Shaping a minibinder for a DUF3037 protein

A protein surface that mixes oily side chains, charged groups and exposed loop backbone poses a chemical problem: a partner must cover the nonpolar parts while leaving the polar ones satisfied. The target here, a DUF3037 domain-containing protein from Bacteroidales, offers such a surface to a helical minibinder of 67 residues. All structures and binding outcomes below come from computation, and none was measured.

Target sequence: MHDRDLYEYAVIRYVPDIEREEFVNVGLVMMCKRRRWMRVDIDVDCKRIGCISSIHSYDEIARQLSTFTSISAGEKHAGPIAVLPVEERFRWLTAVKSCCIQTSRPHPGFSDNLEHTFERLMNRLVR

Starting binder: GRFRDSLKFFLRIAEKLRKYFTPKDFRKVKRSLERLLAAVEAGESERRVVAELFAGDGPYMAFFNLR

Predicted starting complex, target first:
């Protein structure tokens, strides 16, 4: 128990129209403050996207999703946000909303292996 | 809601990163975020607020134009 890491995750969602309240999960962001660790993975299934709408171009979707990857990795070319502490980067990513890319609210949990927990959540919630 | 909390957070981050803005750009970003927050509090459409927030000349993109 005391050796486990507290983490937070949020599911990344494609939301074609906020008023319809429909979405497809397209990725996962997970963060552990104590280890200064954050990971994002994106998995866009074109068939699922097409089933609920495709009013957004793939370029627009990809551009917004690339923000998650760059900021999560702390890549300085993504701007000053990417140099913030990991917990502030995570809050930025989970606070930001667009017309077509949103997240769930953050969900806390405990893990004794962050990478394994990430893969399990990714497989269960996104793939 | 989450939009209101997100706008408040963006205002805090703008202040933290103020040194990356010119004074003129900082005031512009701050005023824009404050106006959007007021619009959310007044019950204006979230769709319109989100569209303005993420517009190419909007306050969200201003954070990515910093050098």
């Amino acid at each position: 128990m005391h050796d486990r890491d507290l983490y937070e995750y949020a599911v990344i969602r494609y939301v074609p129209d906020i008023e319809r309240e429909e979405f497809v999960n397209v990725g996962l962001v997970m963060m552990c403050k104590r280890r200064r660790w954050m990971r994002v993975d994106i998995d866009v299934d074109c068939k699922r996207i097409g089933c609920i709408s495709s009013i957004h171009s793939y370029d627009e979707i990809a551009r917004q999703l690339s923000t998650f990857t760059s900021i999560s990795a702390g890549e300085k070319h993504a701007g000053p946000i990417a140099v913030l502490p990991v917990e502030e980067r995570f809050r930025w990513l989970t606070a930001v909303k667009s017309c077509c890319i949103q997240t769930s609210r953050p969900h806390p949990g405990f893990s004794d292996n962050l990478e394994h927990t990430f893969e399990r959540l990714m497989n269960r919630l996104v793939r | 809601g989450r939009f209101r909390d997100s706008l408040k957070f963006f205002l805090r981050i703008a202040e933290k990163l103020r040194k990356y803005f010119t004074p003129k750009d900082f005031r512009k970003v701050k005023r824009s975020l404050e106006r959007l927050l007021a619009a959310v509090e007044a019950g204006e459409s979230e769709r319109r607020v989100v569209a303005e927030l993420f517009a190419g000349d909007g306050p969200y993109m201003a954070f990515f134009n910093l050098r």

Each step makes a change in the binder and compares the result with the working design, the best-ranked sequence up to that point.

Problem 1. What does L66F do in the binder's tail loop?

Solution. Predicted affinity stays about the same, so L66 remains. Leucine and phenylalanine both lie against target P80, and the larger ring finds no additional partner.

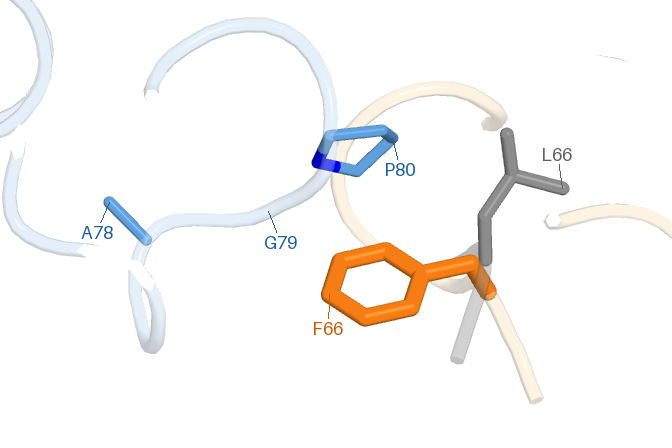
L66F is shown with the old side chain in gray, the new one in orange, and target A78, G79 and P80 in blue. These views use one predicted model apiece and draw its polar contacts as dashes; the text counts only contacts that most of the models share.

Problem 2. How does F64W, in helix 4, fare?

Solution. It ranks about level and is set aside. Phenylalanine touches target I71 and W92, whereas tryptophan meets target T67, and binder I13 loses contact with target W92. The contacts shift without an evident net gain.

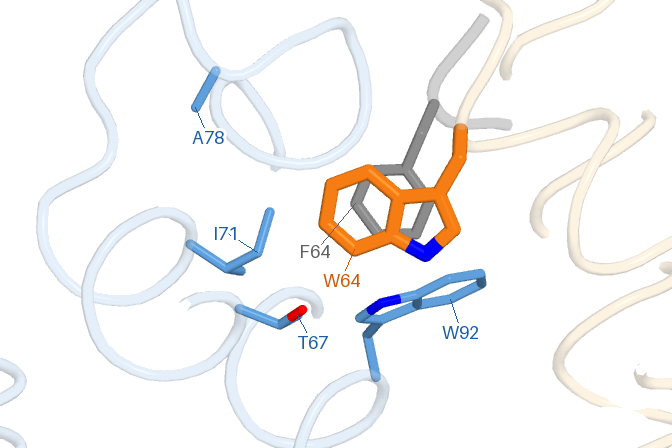
F64W is shown with target T67, I71, A78 and W92.

Problem 3. What follows from F10E in helix 1?

Solution. The variant is a poorer predicted binder, and F10 stays. Its ring rests on target W92 and A95, while the calculation cannot place the glutamate version reliably. A likely cause is the exchange of a nonpolar contact for a charge that is costly to remove from water.

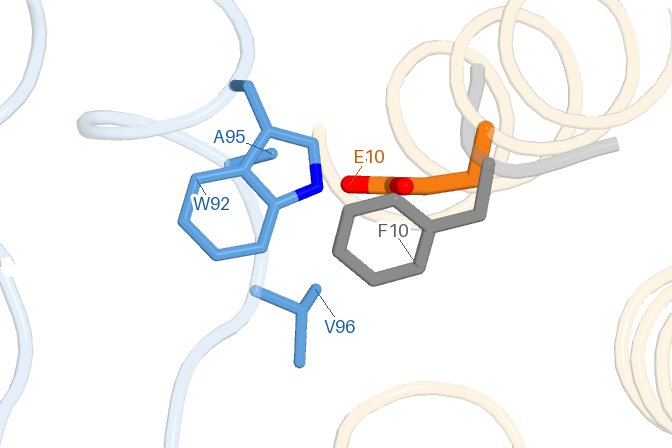
F10E appears beside target W92, A95 and V96.

Problem 4. How does the calculation treat V50D in helix 3?

Solution. It shows no real preference, and V50 is retained. The contact moves from target C99 to S98. Meanwhile binder R2 trades its hydrogen bonding to target T103 for contact with target R105, and binder I13 leaves target W92.

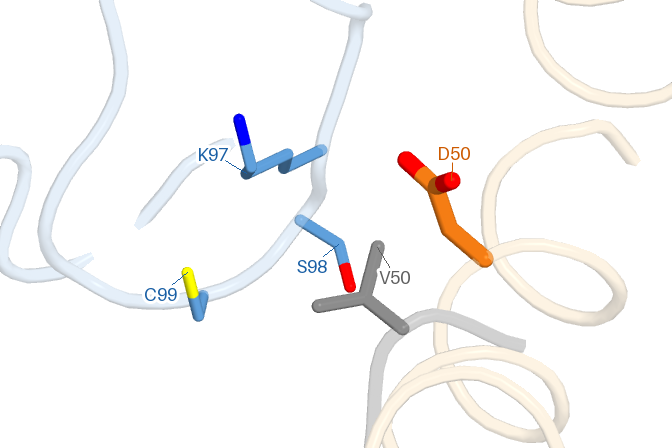
V50D is drawn with target K97, S98 and C99.

Problem 5. What happens with F64H in helix 4?

Solution. Predicted affinity increases, and H64 enters the working design. Phenylalanine lies against target I71 and W92, yet histidine holds no lasting contact with the target here, so the contacts do not explain the gain. Perhaps this position suits a smaller, more polar side chain.

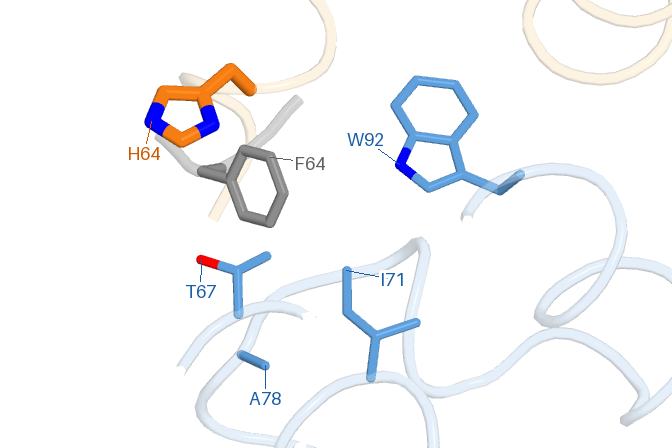
F64H is shown among target T67, I71, A78 and W92.

Problem 6. Does R67K, at the binder's C-terminus, alter the ranking?

Solution. The ranking is essentially unchanged, so R67 stays. Arginine only grazes target H77, G79 and P80, and lysine just brushes P80. The change preserves the positive charge at a position with little contact to lose.

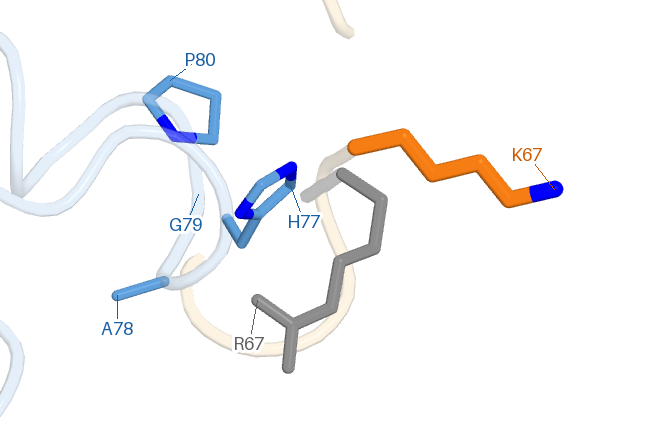
R67K appears with target H77, A78, G79 and P80.

Problem 7. What is the effect of R2Y at the start of helix 1?

Solution. The modelled interaction is about as strong as before, and R2 is kept. Both residues hydrogen-bond to the backbone of target T94. Arginine also lies against target R105, close to a like charge, whereas tyrosine adds a hydrogen bond to the T94 side chain and touches target P106. The two arrangements seem to be of similar worth.

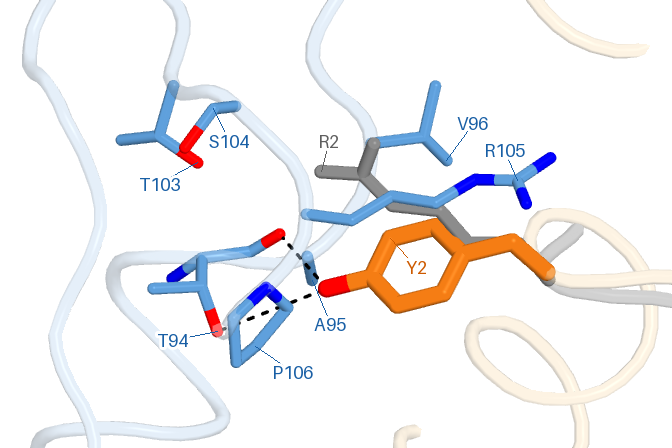
R2Y is drawn with target T94 to V96 and T103 to P106.

Problem 8. Where does L17F, in helix 1, rank?

Solution. It ranks far worse, and L17 stays. Leucine contacts target P80 and I81, and phenylalanine reaches L84 as well. However, binder K16 loses its salt bridge to target E88, and binder Y20 comes off target P80. The bulkier ring probably displaces its neighbors, so an added contact at one position can come with a greater loss elsewhere.

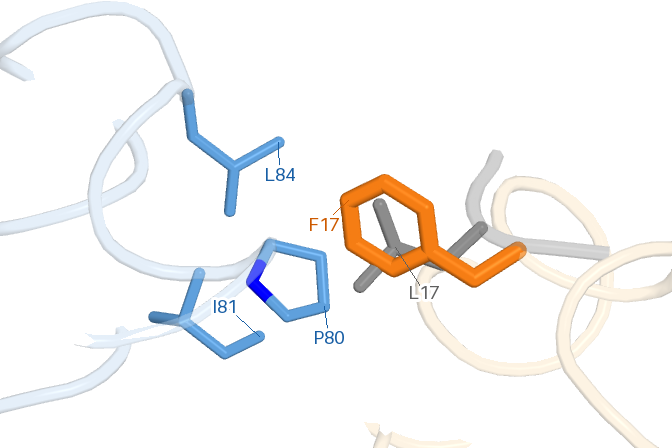
L17F is shown beside target P80, I81 and L84.

Problem 9. What does A38K do in helix 2?

Solution. Predicted affinity holds steady, and the change is dropped. Neither alanine nor lysine keeps in contact with the target. A hydrogen bond appears between binder S6 and the backbone of target V96, without a clear benefit.

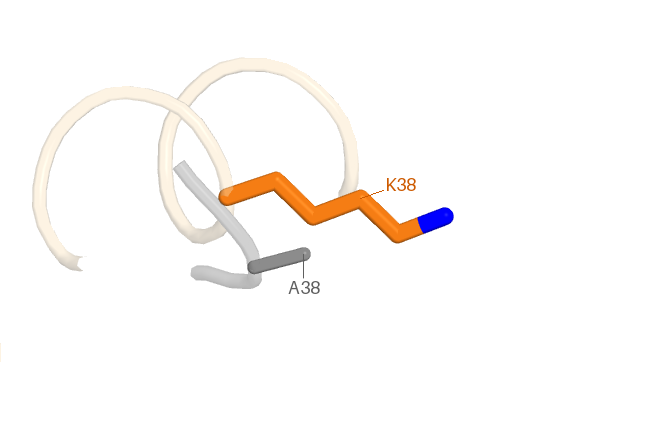
A38K is shown with no target residue near enough to draw.

Problem 10. How does F63I, in helix 4, compare?

Solution. The calculation favors it, and I63 joins H64 in the working design. Both side chains sit against target W92, so the contact partner alone does not account for the difference. The compact, branched isoleucine may fit more comfortably beside the tryptophan ring.

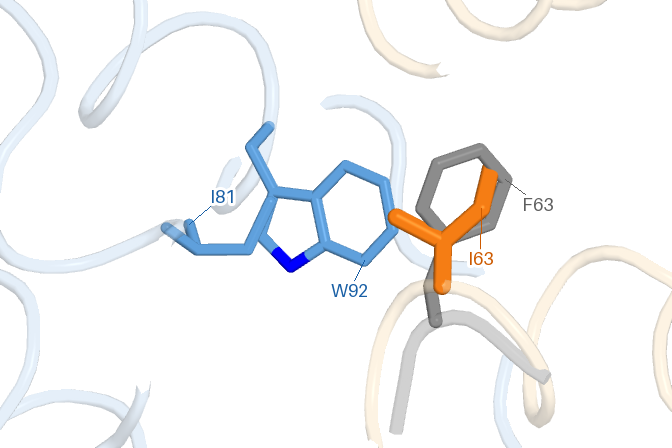
F63I appears next to target I81 and W92.

Problem 11. What comes of F10Y in helix 1?

Solution. Predicted affinity decreases, so F10 is retained. Tyrosine touches target W92 and A95 just as phenylalanine does, and differs only by a hydroxyl group. Taken with F10E, this suggests that the spot tolerates polar groups poorly, even when the ring is preserved.

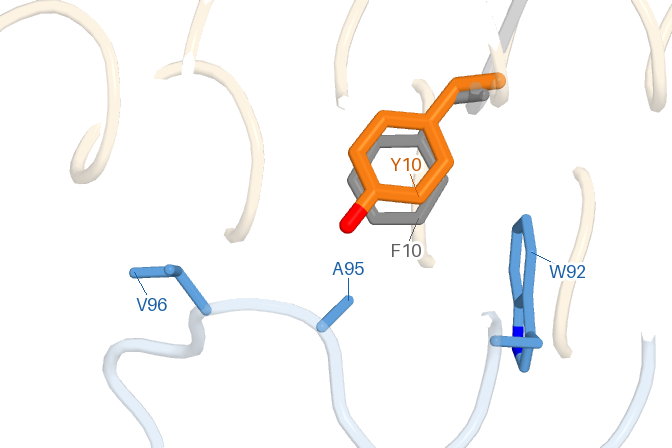
F10Y is drawn with target W92, A95 and V96.

Problem 12. How does the design respond to R47Q in helix 3?

Solution. It ranks much as before, and R47 remains. Arginine forms a salt bridge with target E19, while glutamine has no persistent partner on the target. The bridge apparently adds little, as is common when water competes for both charges.

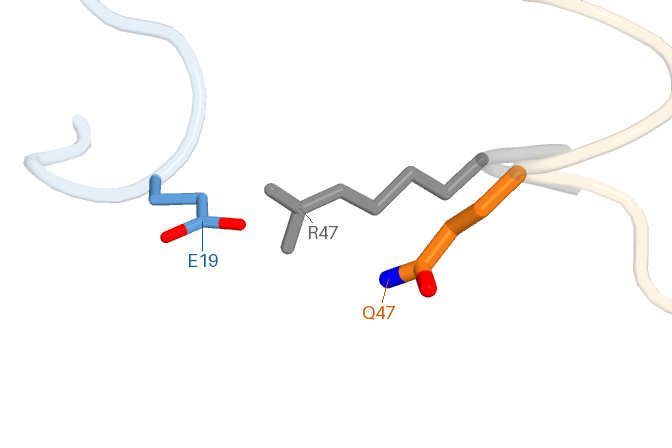
R47Q is shown with target E19.

Problem 13. What does H64S do in helix 4?

Solution. The variant is an equally good predicted binder, or nearly so, and H64 stays. In the current working design histidine touches target W92, and serine does too. Since serine matches histidine while tryptophan only matched phenylalanine, the earlier gain plausibly comes from removing a large nonpolar ring.

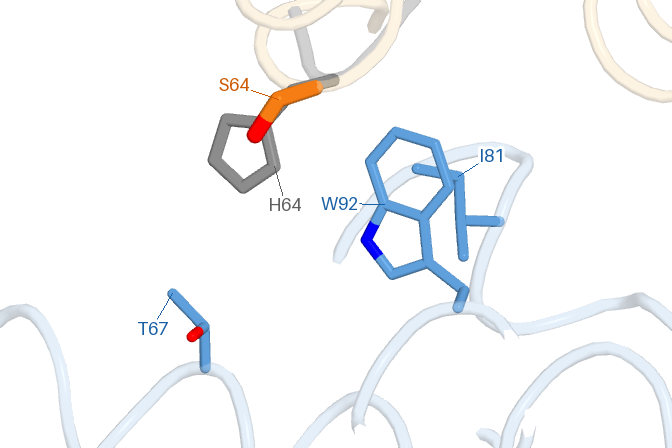
H64S appears with target T67, I81 and W92.

Problem 14. What is the result of F54S in helix 3?

Solution. The modelled interaction gets stronger, and S54 is carried forward. Phenylalanine leans on target V96 and K97, whereas serine sits against target S98 and hydrogen-bonds to its backbone and side chain.

Helix 1 responds too. Binder F3 gains contact with target V96, and binder S6 meets target A95 and bonds to the V96 backbone. The charge of binder R2 no longer sits close to that of target R105, although a backbone hydrogen bond from binder D5 to target R91 is lost. A small polar residue seems to let the binder settle more closely around this target loop.

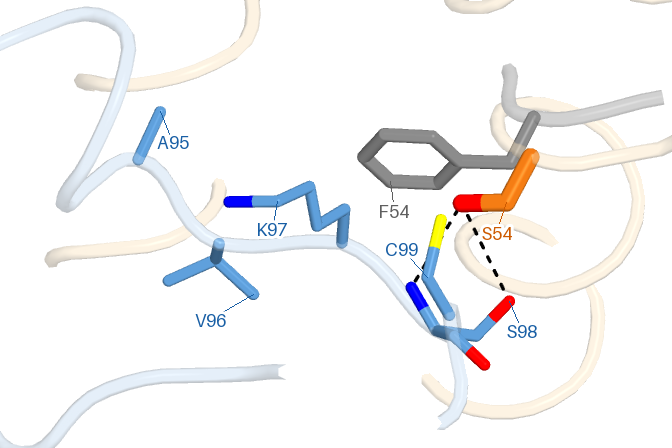
F54S is drawn with target A95, V96, K97, S98 and C99.

Problem 15. How does S6V, in helix 1, fare?

Solution. The calculation is about neutral, and S6 is kept. Valine maintains contact with target V96 but gives up serine's hydrogen bond to that backbone and its contact with target A95. Binder R2 also parts from target R105, and binder H64 from target W92. Valine's extra nonpolar surface may offset these losses.

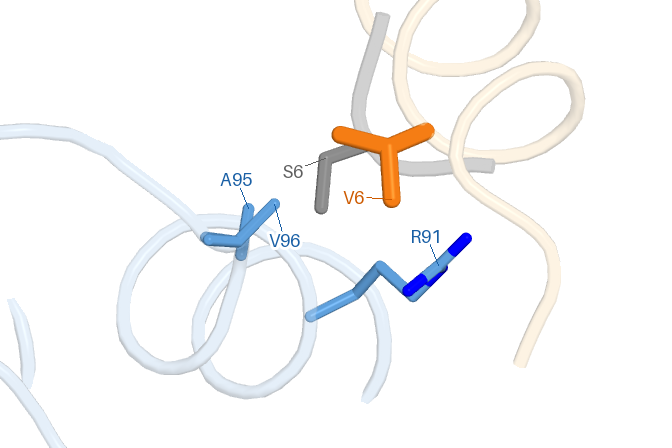
S6V is shown near target R91, A95 and V96.

Problem 16. What follows from Y20H in helix 1?

Solution. Predicted affinity hardly moves, so Y20 remains. Either ring rests against target P80, which suggests that this contact does not depend on tyrosine's size or hydroxyl group.

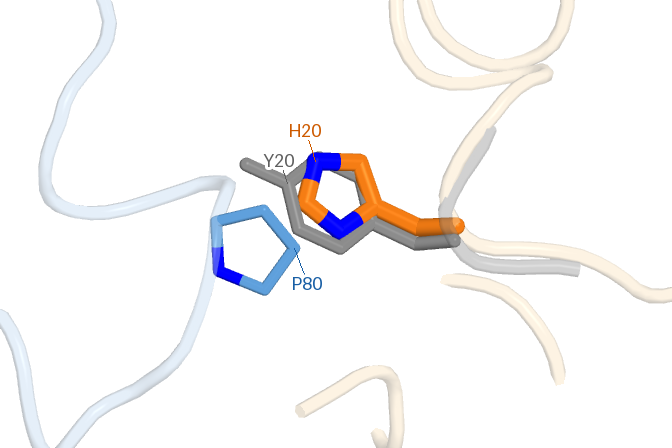
Y20H appears beside target P80.

Problem 17. Where does F3L, in helix 1, rank?

Solution. It ranks better, and L3 enters the working design. Leucine contacts target V96 as phenylalanine does, and binder R2 gains a hydrogen bond to target T103. The smaller side chain may preserve the nonpolar contact while giving its neighbor room to reach the target strand.

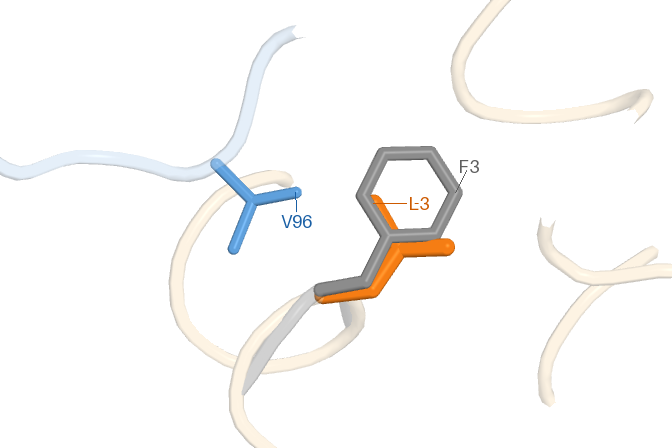
F3L is drawn with target V96.

The best design overall carries F3L/F54S/F63I/F64H. It ranks far better than the start, and its interface is predicted with confidence.

Final binder: GRLRDSLKFFLRIAEKLRKYFTPKDFRKVKRSLERLLAAVEAGESERRVVAELSAGDGPYMAIHNLR

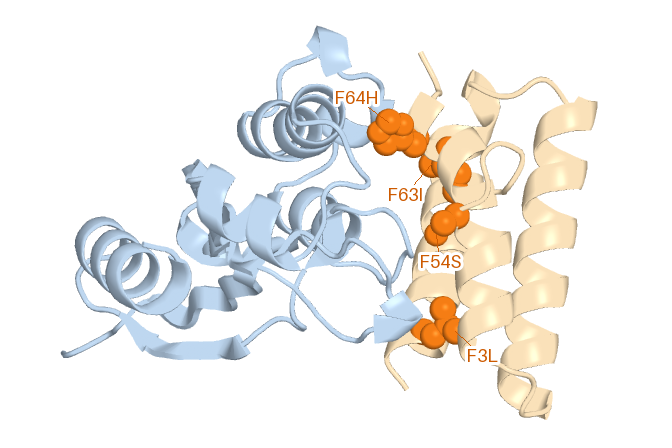
The whole final complex shows the target in pale blue and the binder in pale orange, with the side chains that differ from the start as orange spheres.

The predictions favor a binder that covers target W92 and A95 with well-fitted nonpolar side chains: phenylalanine at binder position 10 and isoleucine at 63, alongside binder F9 and Y60, which are not varied here. They prefer leucine to phenylalanine at binder position 17, against target P80, and at position 3, against target V96. Serine suits position 54, where it hydrogen-bonds to target S98, and a smaller polar residue such as histidine or serine suits position 64.

Around this core, binder R2 and S6 hydrogen-bond to the target backbone, and binder K16 pairs with target E88. Binder positions 2, 6, 20, 38, 47, 50, 66 and 67 each tolerate the one alternative tried. What the predictions disfavor is a charge or hydroxyl at position 10 and, most strongly, the bulk of phenylalanine at 17. Every retained change replaces a phenylalanine with something smaller, so on this target fit appears to count for more than sheer nonpolar size.